# Fitting a helical minibinder to SgcQ

How does a binder grip a surface that offers few charges to pair with? This site on the Sgc region protein SgcQ, from Bacillota, is largely helical and nonpolar. Alanines and a glycine lie among larger hydrophobic side chains, with polar groups around the margins. A binder must cover this uneven surface without crowding it or burying unpaired polar atoms.

Target sequence: MKWTEEIFGTKKAVIGLVHLQPMPGDPKYDEEGGMEKVIRMGLEDVEALQDGGVDGLLFTNEFSLPYLGEMDPATFAAMAYVLGALKPYVKVPFGLDYISDNYASVALAKASGAVFTRGVFHGAWATPEGVASTRVGNINRMMHNLRMDDFKLVYYLVPESGADLAGRDPLDVLKSIYFLNQPDGLAIAGYVAGQKPDVNVLKKCREAYPDSVMFASTGVNINNVKEYLDIADGAFVGTSFKKDGVFWNQIDKDRVKAFMDKVNAFR

Starting binder, 71 residues: SKALEQELLEDVAYYIQRLMDLAPQLADPDLSEKERKSIEDDVGSVTDYLIDAMHAWQATRRENEAAEAAS

Structure prediction before any mutation:
């Protein structure tokens, strides 16, 4: 049984994204609304996702734009505080992702009880934030030292908006990733926000590694979700759950429910 | 050193946990003004300690990684 079935209690798990509003240290932090606004809007999204029936949550500092290559301690502390305030209302398994800093993600996960993260754990990349390099060996040792051996790392095969600095074909490096890094799962995403994952990449990864855990990420919507979940073991869903399908808006419970009604009909 | 990095990581983890434990307590509508003030003061102190621990941990981690790359 794949760890996703054990953790989420179903095949073809749907994980809803909780995009936290800007926090102290972020250029776009709303000083007037303050931390109360961040917590209120986060809770509204948690409740909308859970009432709509998602199988899990992923908390991210998605609106901490533009992203840093390493965590900002003030924003990090604020995120820890927000997670503490929200956790009593979380009724499903959850992960978290401090975008662009895997060390921050693992440290927050240890304290919060998060069971997985999704991130960039392999390779070196040209990104909109600059050069991103990875230290998965250090991350695994950190997890071991924190007694987090059961915590799951879901690797982006190719990070959203990233280009491999060596120009390697992701499918060519796939074997090396499984042999050398042994990921708990893969996330297959499109190149930019709203771009669908390439179904052919999903198929080739599944063919090469029939027993692996894979997620469709970014661009998943009610119209394409069946195609992706026929191959993948789960999906991360963000923008499709938002009011009017607009990235900047909050979660719309009715959109979540309609999506989940469709998923429940075929899983 | 790696021993120092591990010690600082443990401090970071401790202060994260403290902060996460304090946050929901402020949602209690039955708090007295004295209790609320005490929790708010603790949040402020723990936040400052966490920020300092994170800075130290980041700096030590960078030093250790640079030493590894040079060896």
């Amino acid at each position: 049984m794949k760890w996703t079935e054990e953790i989420f209690g179903t095949k073809k798990a749907v994980i809803g994204l909780v995009h936290l509003q800007p926090m102290p240290g972020d250029p776009k932090y709303d000083e007037e609304g303050g931390m109360e606004k961040v917590i209120r809007m986060g809770l509204e999204d948690v409740e909308a996702l859970q009432d709509g029936g998602v199988d899990g949550l992923l908390f991210t500092n998605e609106f901490s734009l533009p992203y840093l290559g390493e965590m900002d301690p003030a924003t990090f502390a604020a995120m820890a505080y927000v997670l503490g305030a929200l956790k009593p209302y979380v009724k499903v398994p959850f992960g978290l992702d401090y975008i662009s800093d895997n060390y921050a993600s693992v440290a927050l996960a240890k304290a919060s009880g998060a069971v997985f993260t999704r991130g960039v754990f392999h390779g070196a990349w040209a990104t909109p934030e600059g050069v991103a390099s990875t230290r998965v060996g250090n991350i695994n040792r950190m997890m071991h030292n924190l007694r987090m051996d059961d915590f799951k790392l879901v690797y982006y095969l190719v990070p959203e908006s990233g280009a491999d600095l060596a120009g390697r074909d992701p499918l060519d490096v796939l074997k090396s990733i499984y042999f050398l890094n042994q990921p708990d799962g893969l996330a297959i995403a499109g190149y930019v926000a709203g771009q669908k994952p390439d179904v052919n990449v999903l198929k080739k990864c599944r063919e090469a590694y029939p027993d692996s855990v894979m997620f469709a990420s970014t661009g998943v919507n009610i119209n394409n979700v069946k195609e992706y979940l026929d191959i993948a073991d789960g999906a991360f869903v963000g923008t499709s759950f938002k009011k009017d399908g607009v990235f900047w808006n909050q979660i719309d419970k009715d959109r979540v429910k309609a999506f989940m009604d469709k998923v429940n009909a075929f899983r | 050193s790696k021993a120092l990095e591990q010690e600082l990581l443990e401090d970071v983890a401790y202060y994260i946990q403290r902060l996460m434990d304090l946050a929901p307590q402020l949602a209690d509508p039955d708090l007295s003004e004295k209790e609320r003030k005490s929790i708010e003061d603790d949040v402020g102190s723990v936040t400052d300690y966490l920020i300092d621990a994170m800075h130290a941990w980041q700096a030590t981690r960078r030093e250790n990684e640079a030493a590894e790359a040079a060896s």

All structures and binding effects described here are predicted by computation, and none is measured experimentally. Each candidate makes replacements in the template, the best design so far, and is compared with it.

## Helix 1 and the polar margins

Q: Binder L19 rests against target A77 and Y81, while binder E65 hydrogen-bonds to target Y103 and touches R135. What follows from L19H/E65G?

A: Predicted binding is far weaker, and the template stays. No reliable bound arrangement emerges. Histidine may be too polar for the leucine's place, while glycine removes a hydrogen-bonding side chain and can loosen a helix. Either could be responsible.

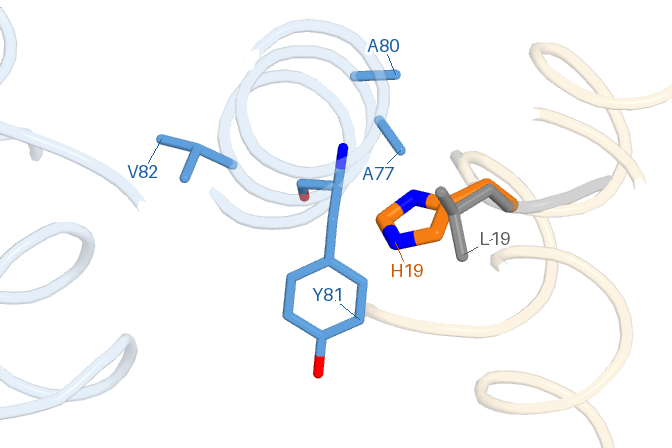
L19H laid onto the template's pose near target A77, Y81 and V82, with the old side chain gray, the new one orange and target residues blue. In every panel, a dashed line is a polar contact in that particular model; the description keeps to bonds found in a majority of the models.

Q: Binder A23 sits against target Y81, G84 and A85. How does A23P fare?

A: The replacement is predicted to stabilize the complex, and this candidate becomes the template. Proline keeps the same partners, and binder P24 now reaches target G84. The compact ring probably suits this shallow surface and may settle the local backbone.

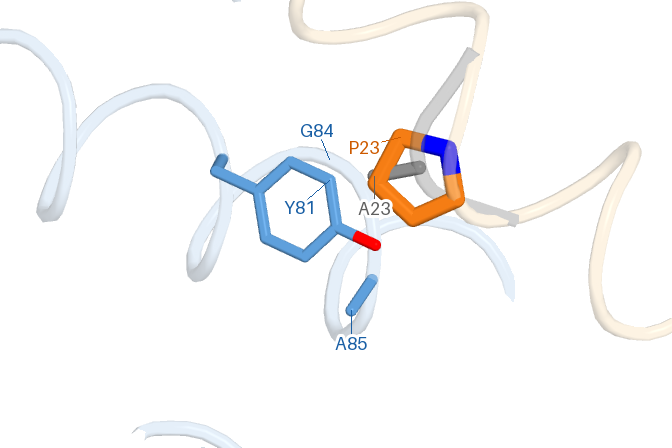
A23P beside target Y81, G84 and A85.

Q: Binder L19 touches target A77 and Y81, and binder M20 spans target A80, L83, G84, A111 and S112. What does L19P/M20Y do?

A: The pair is predicted to be very harmful and is dropped. The binder cannot be placed with confidence. Proline may disrupt helix 1 at this position, and a rigid tyrosine may not fit where methionine bends.

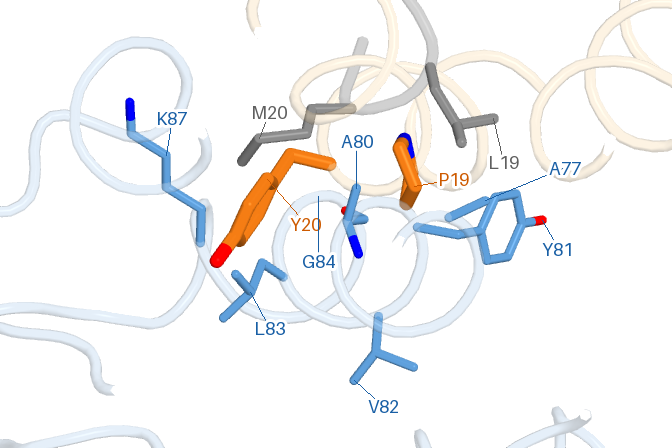
L19P/M20Y laid onto the template's pose near target A77, A80, Y81, L83 and G84.

Q: Binder I16 nestles among target F76, A107 and A111. What is the effect of I16Y?

A: Predicted binding is much weaker, so isoleucine stays. There is no dependable model of the new contacts, but the loss belongs to this replacement alone. The space is probably too tight for tyrosine, or too nonpolar for its hydroxyl.

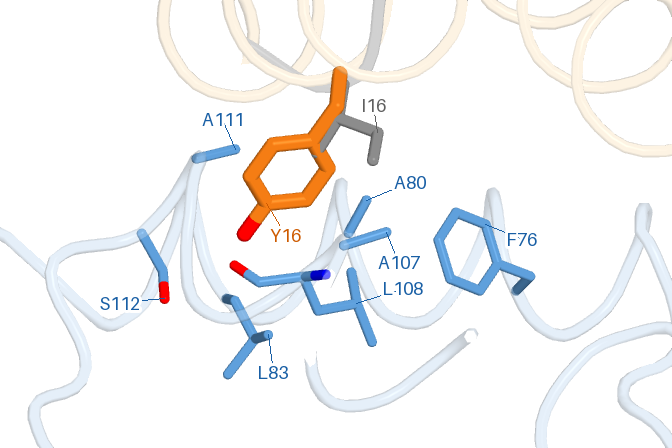
I16Y laid onto the template's pose near target F76, A107, L108 and A111.

Q: On helix 2, binder Q58 touches target M71 and hydrogen-bonds to its backbone, while binder R61 lies against target Y103. What happens with Q58I/R61K?

A: This candidate is predicted to destabilize the complex greatly and is set aside. Both new side chains keep those neighbors, but isoleucine cannot make the hydrogen bond, and binder E65 loses its own to target Y103. These losses plausibly explain the result, though neither replacement is isolated.

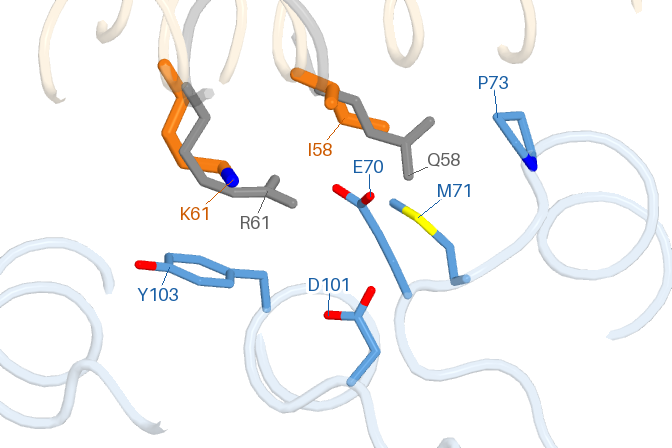
Q58I/R61K near target E70, M71, P73 and Y103.

Q: Early in helix 1, binder Q6 touches and hydrogen-bonds to target N145. What does Q6Y change?

A: Predicted binding is about the same, and the template keeps glutamine. Tyrosine lies against target N145 without the hydrogen bond, suggesting that the bond is worth little or that the ring compensates.

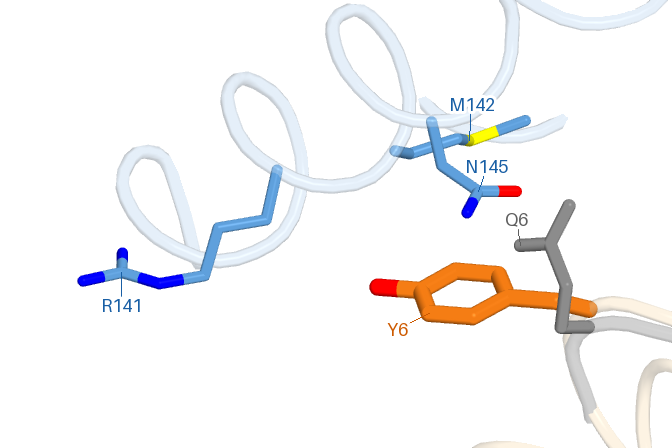
Q6Y near target R141, M142 and N145.

## The patches around target P73, G84 and N145

Q: On helix 2, binder M54 contacts target M71, P73 and F76, and binder H55 also meets target P73. How does M54L/H55K compare?

A: Predicted binding is stronger, and both replacements enter the template. Each keeps its predecessor's partners, while binder L50 loses contact with target F76, so the contacts do not explain the gain. Leucine may fill the space with less flexibility to surrender, but lysine could also contribute.

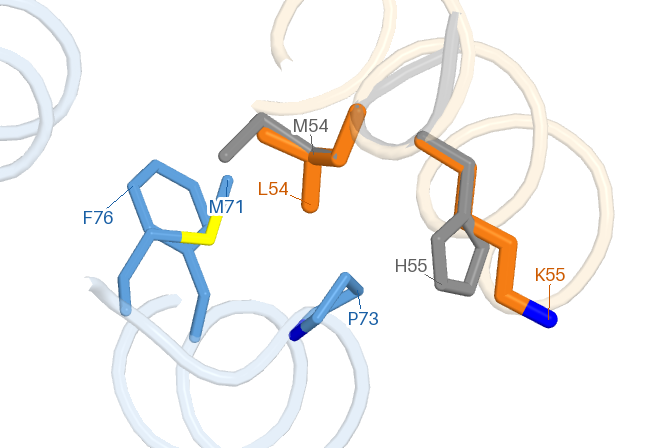
M54L/H55K beside target M71, P73 and F76.

Q: Binder M20 reaches from target A80, L83 and G84 across to A111 and S112, and binder P24 touches target G84 and P88. What comes of M20S/P24Y?

A: A large destabilization is predicted, and neither replacement is kept. The bound position becomes uncertain. Serine is probably too short and polar to stand in for methionine, and tyrosine may crowd the neighboring surface.

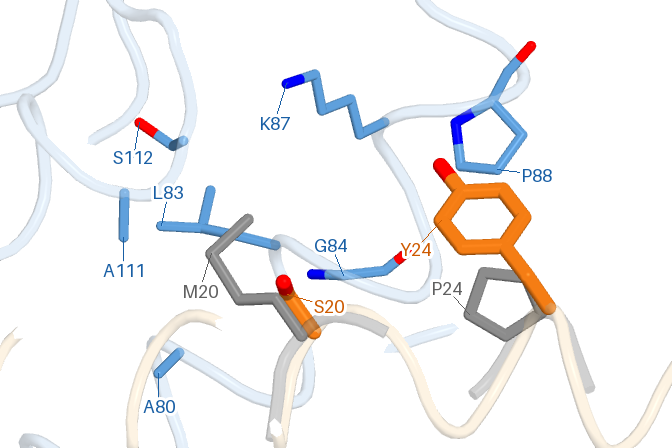
M20S/P24Y laid onto the template's pose near target L83, G84, P88 and A111.

Q: Binder L54 lies among target M71, P73 and F76. What does L54Q do?

A: It is predicted to be very harmful, so leucine remains. Glutamine keeps those neighbors, and binder V12 and L50 gain contact with target F76. However, binder I51 loses target A74, and binder Q58 loses its hydrogen bond to the target backbone. Since both methionine and leucine serve here, the likely cost is burying a polar amide in a hydrophobic patch.

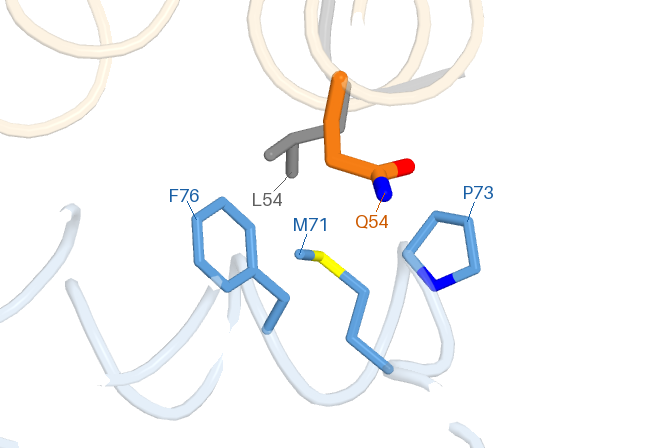
L54Q beside target M71, P73 and F76.

Q: Binder Q6 still hydrogen-bonds to target N145. How does Q6Y fare in the template that carries M54L/H55K?

A: The replacement is again predicted to be harmless, with no clear gain, and is not adopted. Tyrosine touches target N145 without hydrogen-bonding, which supports the idea that this bond is dispensable.

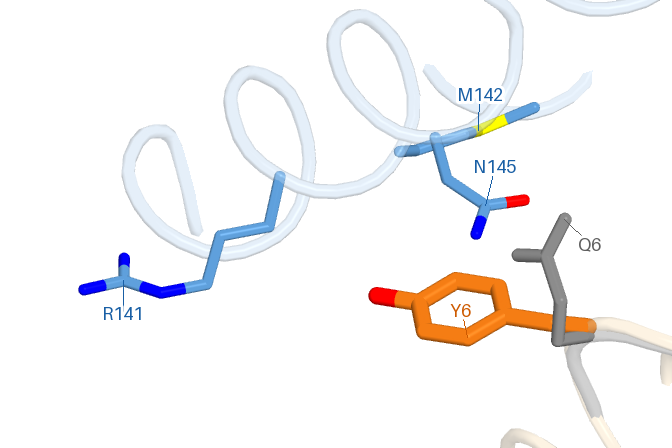
Q6Y with target R141, M142 and N145.

## Along helix 2

Q: Binder L50 touches target A77, and binder R61 leans on target Y103. What results from L50F/R61K?

A: Predicted binding is far weaker, leaving the template unchanged. No trustworthy bound structure is available. Phenylalanine may be too bulky beside target A77, but R61K has now appeared in two much weaker candidates and could share the blame.

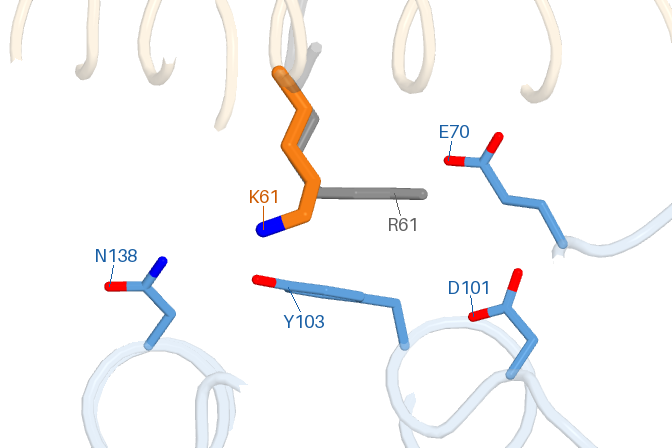
R61K laid onto the template's pose near target E70, D101, Y103 and N138.

Q: Binder K55 contacts target P73, and binder R62 forms a salt bridge with target E70. What is the effect of K55M/R62K?

A: Little changes in predicted binding, and the template stands. Methionine still meets target P73, and lysine preserves the salt bridge. Position 55 seems to need no charge, while either positive side chain appears adequate at 62.

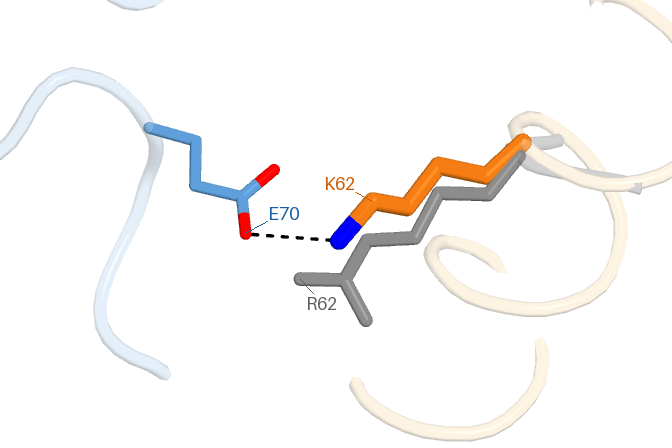
R62K beside target E70.

Q: Binder D41 makes no lasting contact with the target. What follows from D41E?

A: The replacement is predicted to be neutral and is not carried forward. Glutamate finds no steady partner either, as might be expected when the charge is preserved away from the interface.

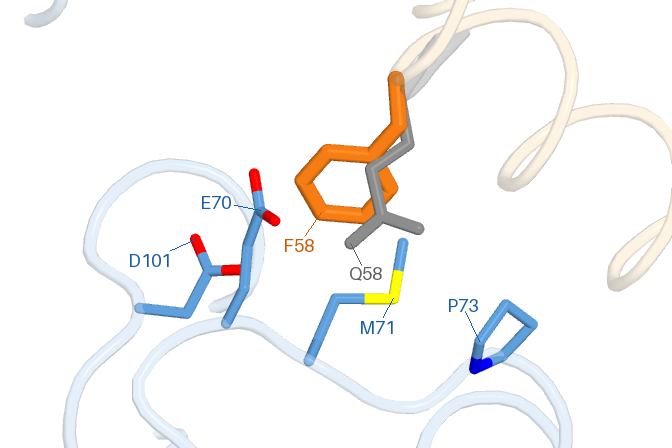
D41E, with no target residue close enough to be drawn.

Q: Binder L50 rests on target A77, and binder Q58 hydrogen-bonds to the backbone of target M71. How does L50M/Q58F fare?

A: The pair is predicted to destabilize the complex severely and is discarded. Its placement is too uncertain to assign contacts. Phenylalanine cannot supply glutamine's hydrogen bond and may crowd the target loop, although methionine at 50 may also fit poorly.

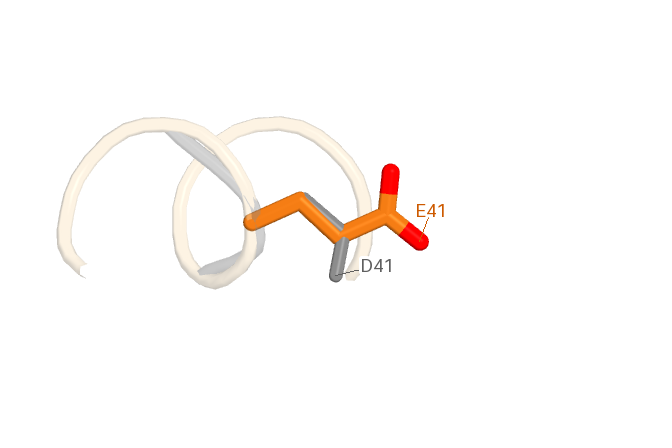
Q58F laid onto the template's pose near target E70, M71, P73 and D101.

## Around target G84

Q: Binder M20 covers target A80, L83, G84, A111 and S112, while binder Q58 touches target M71 and bonds to its backbone. What happens with M20T/Q58R?

A: Predicted binding is weaker, so the template is retained. Threonine reaches only target A80 and G84. Arginine keeps the backbone hydrogen bond but lies against target P73, and binder L50 regains target F76. The shorter reach at 20 is a plausible cause, though arginine's effect cannot be separated.

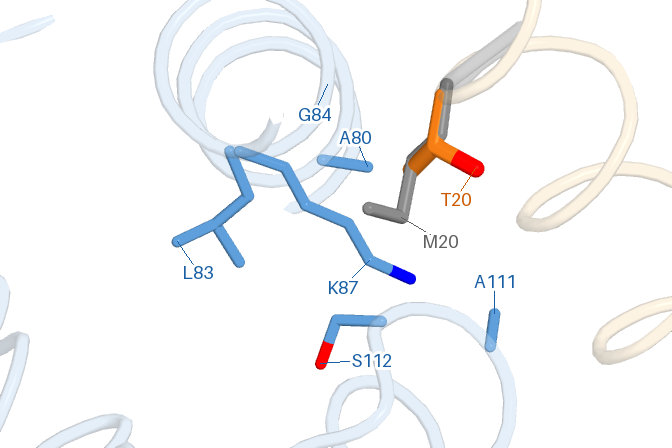
M20T near target A80, L83, G84, A111 and S112.

Q: Binder P24 contacts target G84 and P88, and binder E68, late in helix 2, only grazes target N138. What does P24N/E68H do?

A: Predicted binding is essentially unchanged, and the pair is not kept. Asparagine just brushes the proline's former partners, histidine has no steady contact, and binder L50 gains target F76. Both replaced positions appear peripheral.

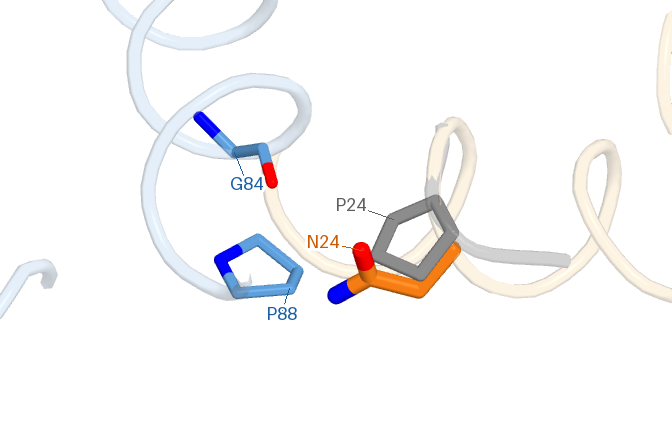
P24N beside target G84 and P88.

Q: Binder P23 sits against target Y81, G84 and A85. How does P23N compare?

A: It is predicted to be very harmful, and proline stays. Asparagine hydrogen-bonds to the backbone of target Y81 and touches Y81 and A85, but no longer G84. Binder L19 also loses target A77, and binder M20 loses target A80. The new bond apparently cannot repay the disturbed packing along helix 1.

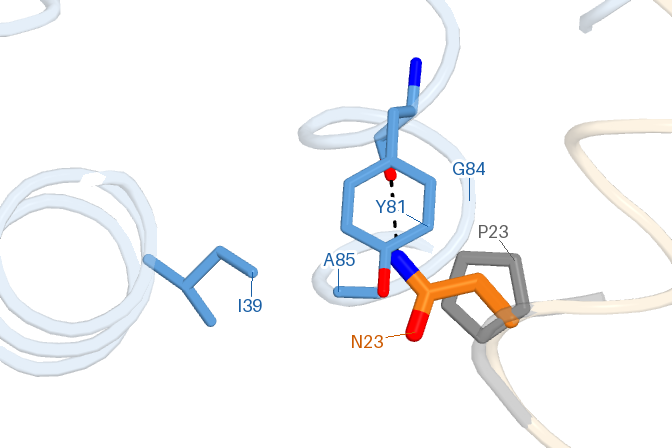
P23N near target I39, Y81, G84 and A85.

## The whole interface

The best design carries A23P/M54L/H55K, and its predicted binding is far stronger than that of the start, with a confidently modelled interface.

Final sequence: SKALEQELLEDVAYYIQRLMDLPPQLADPDLSEKERKSIEDDVGSVTDYLIDALKAWQATRRENEAAEAAS

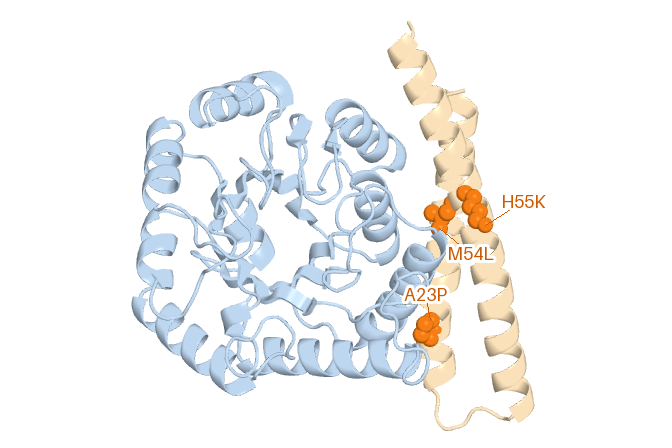
The whole final complex, with the target pale blue, the binder pale orange and the side chains that differ from the start as orange spheres.

On binder helix 1, the predictions favor nonpolar side chains matched to the available space. Isoleucine suits position 16 near target F76, and proline at 23 suits the surface around target G84 better than alanine or asparagine. Leucine at 19 and the long, flexible methionine at 20 also appear important, although that evidence comes from paired replacements.

On helix 2, they favor a hydrophobic residue at 54 against target M71, P73 and F76, with leucine the choice in the best design. Paired replacements give more tentative support for keeping binder L50, R61 and the hydrogen-bonding Q58 and E65. Either arginine or lysine at 62 can pair with target E70. Binder L9, V43, I51 and W57 add modelled nonpolar contacts but are never varied.

Binder positions 6, 24, 41, 55 and 68 each tolerate at least one alternative. In the center of the interface, the predictions argue against a bulky aromatic at 16, polar amides at 23 and 54, and probably short side chains at 20. They favor preserving close nonpolar packing, even where disturbing it would add a hydrogen bond.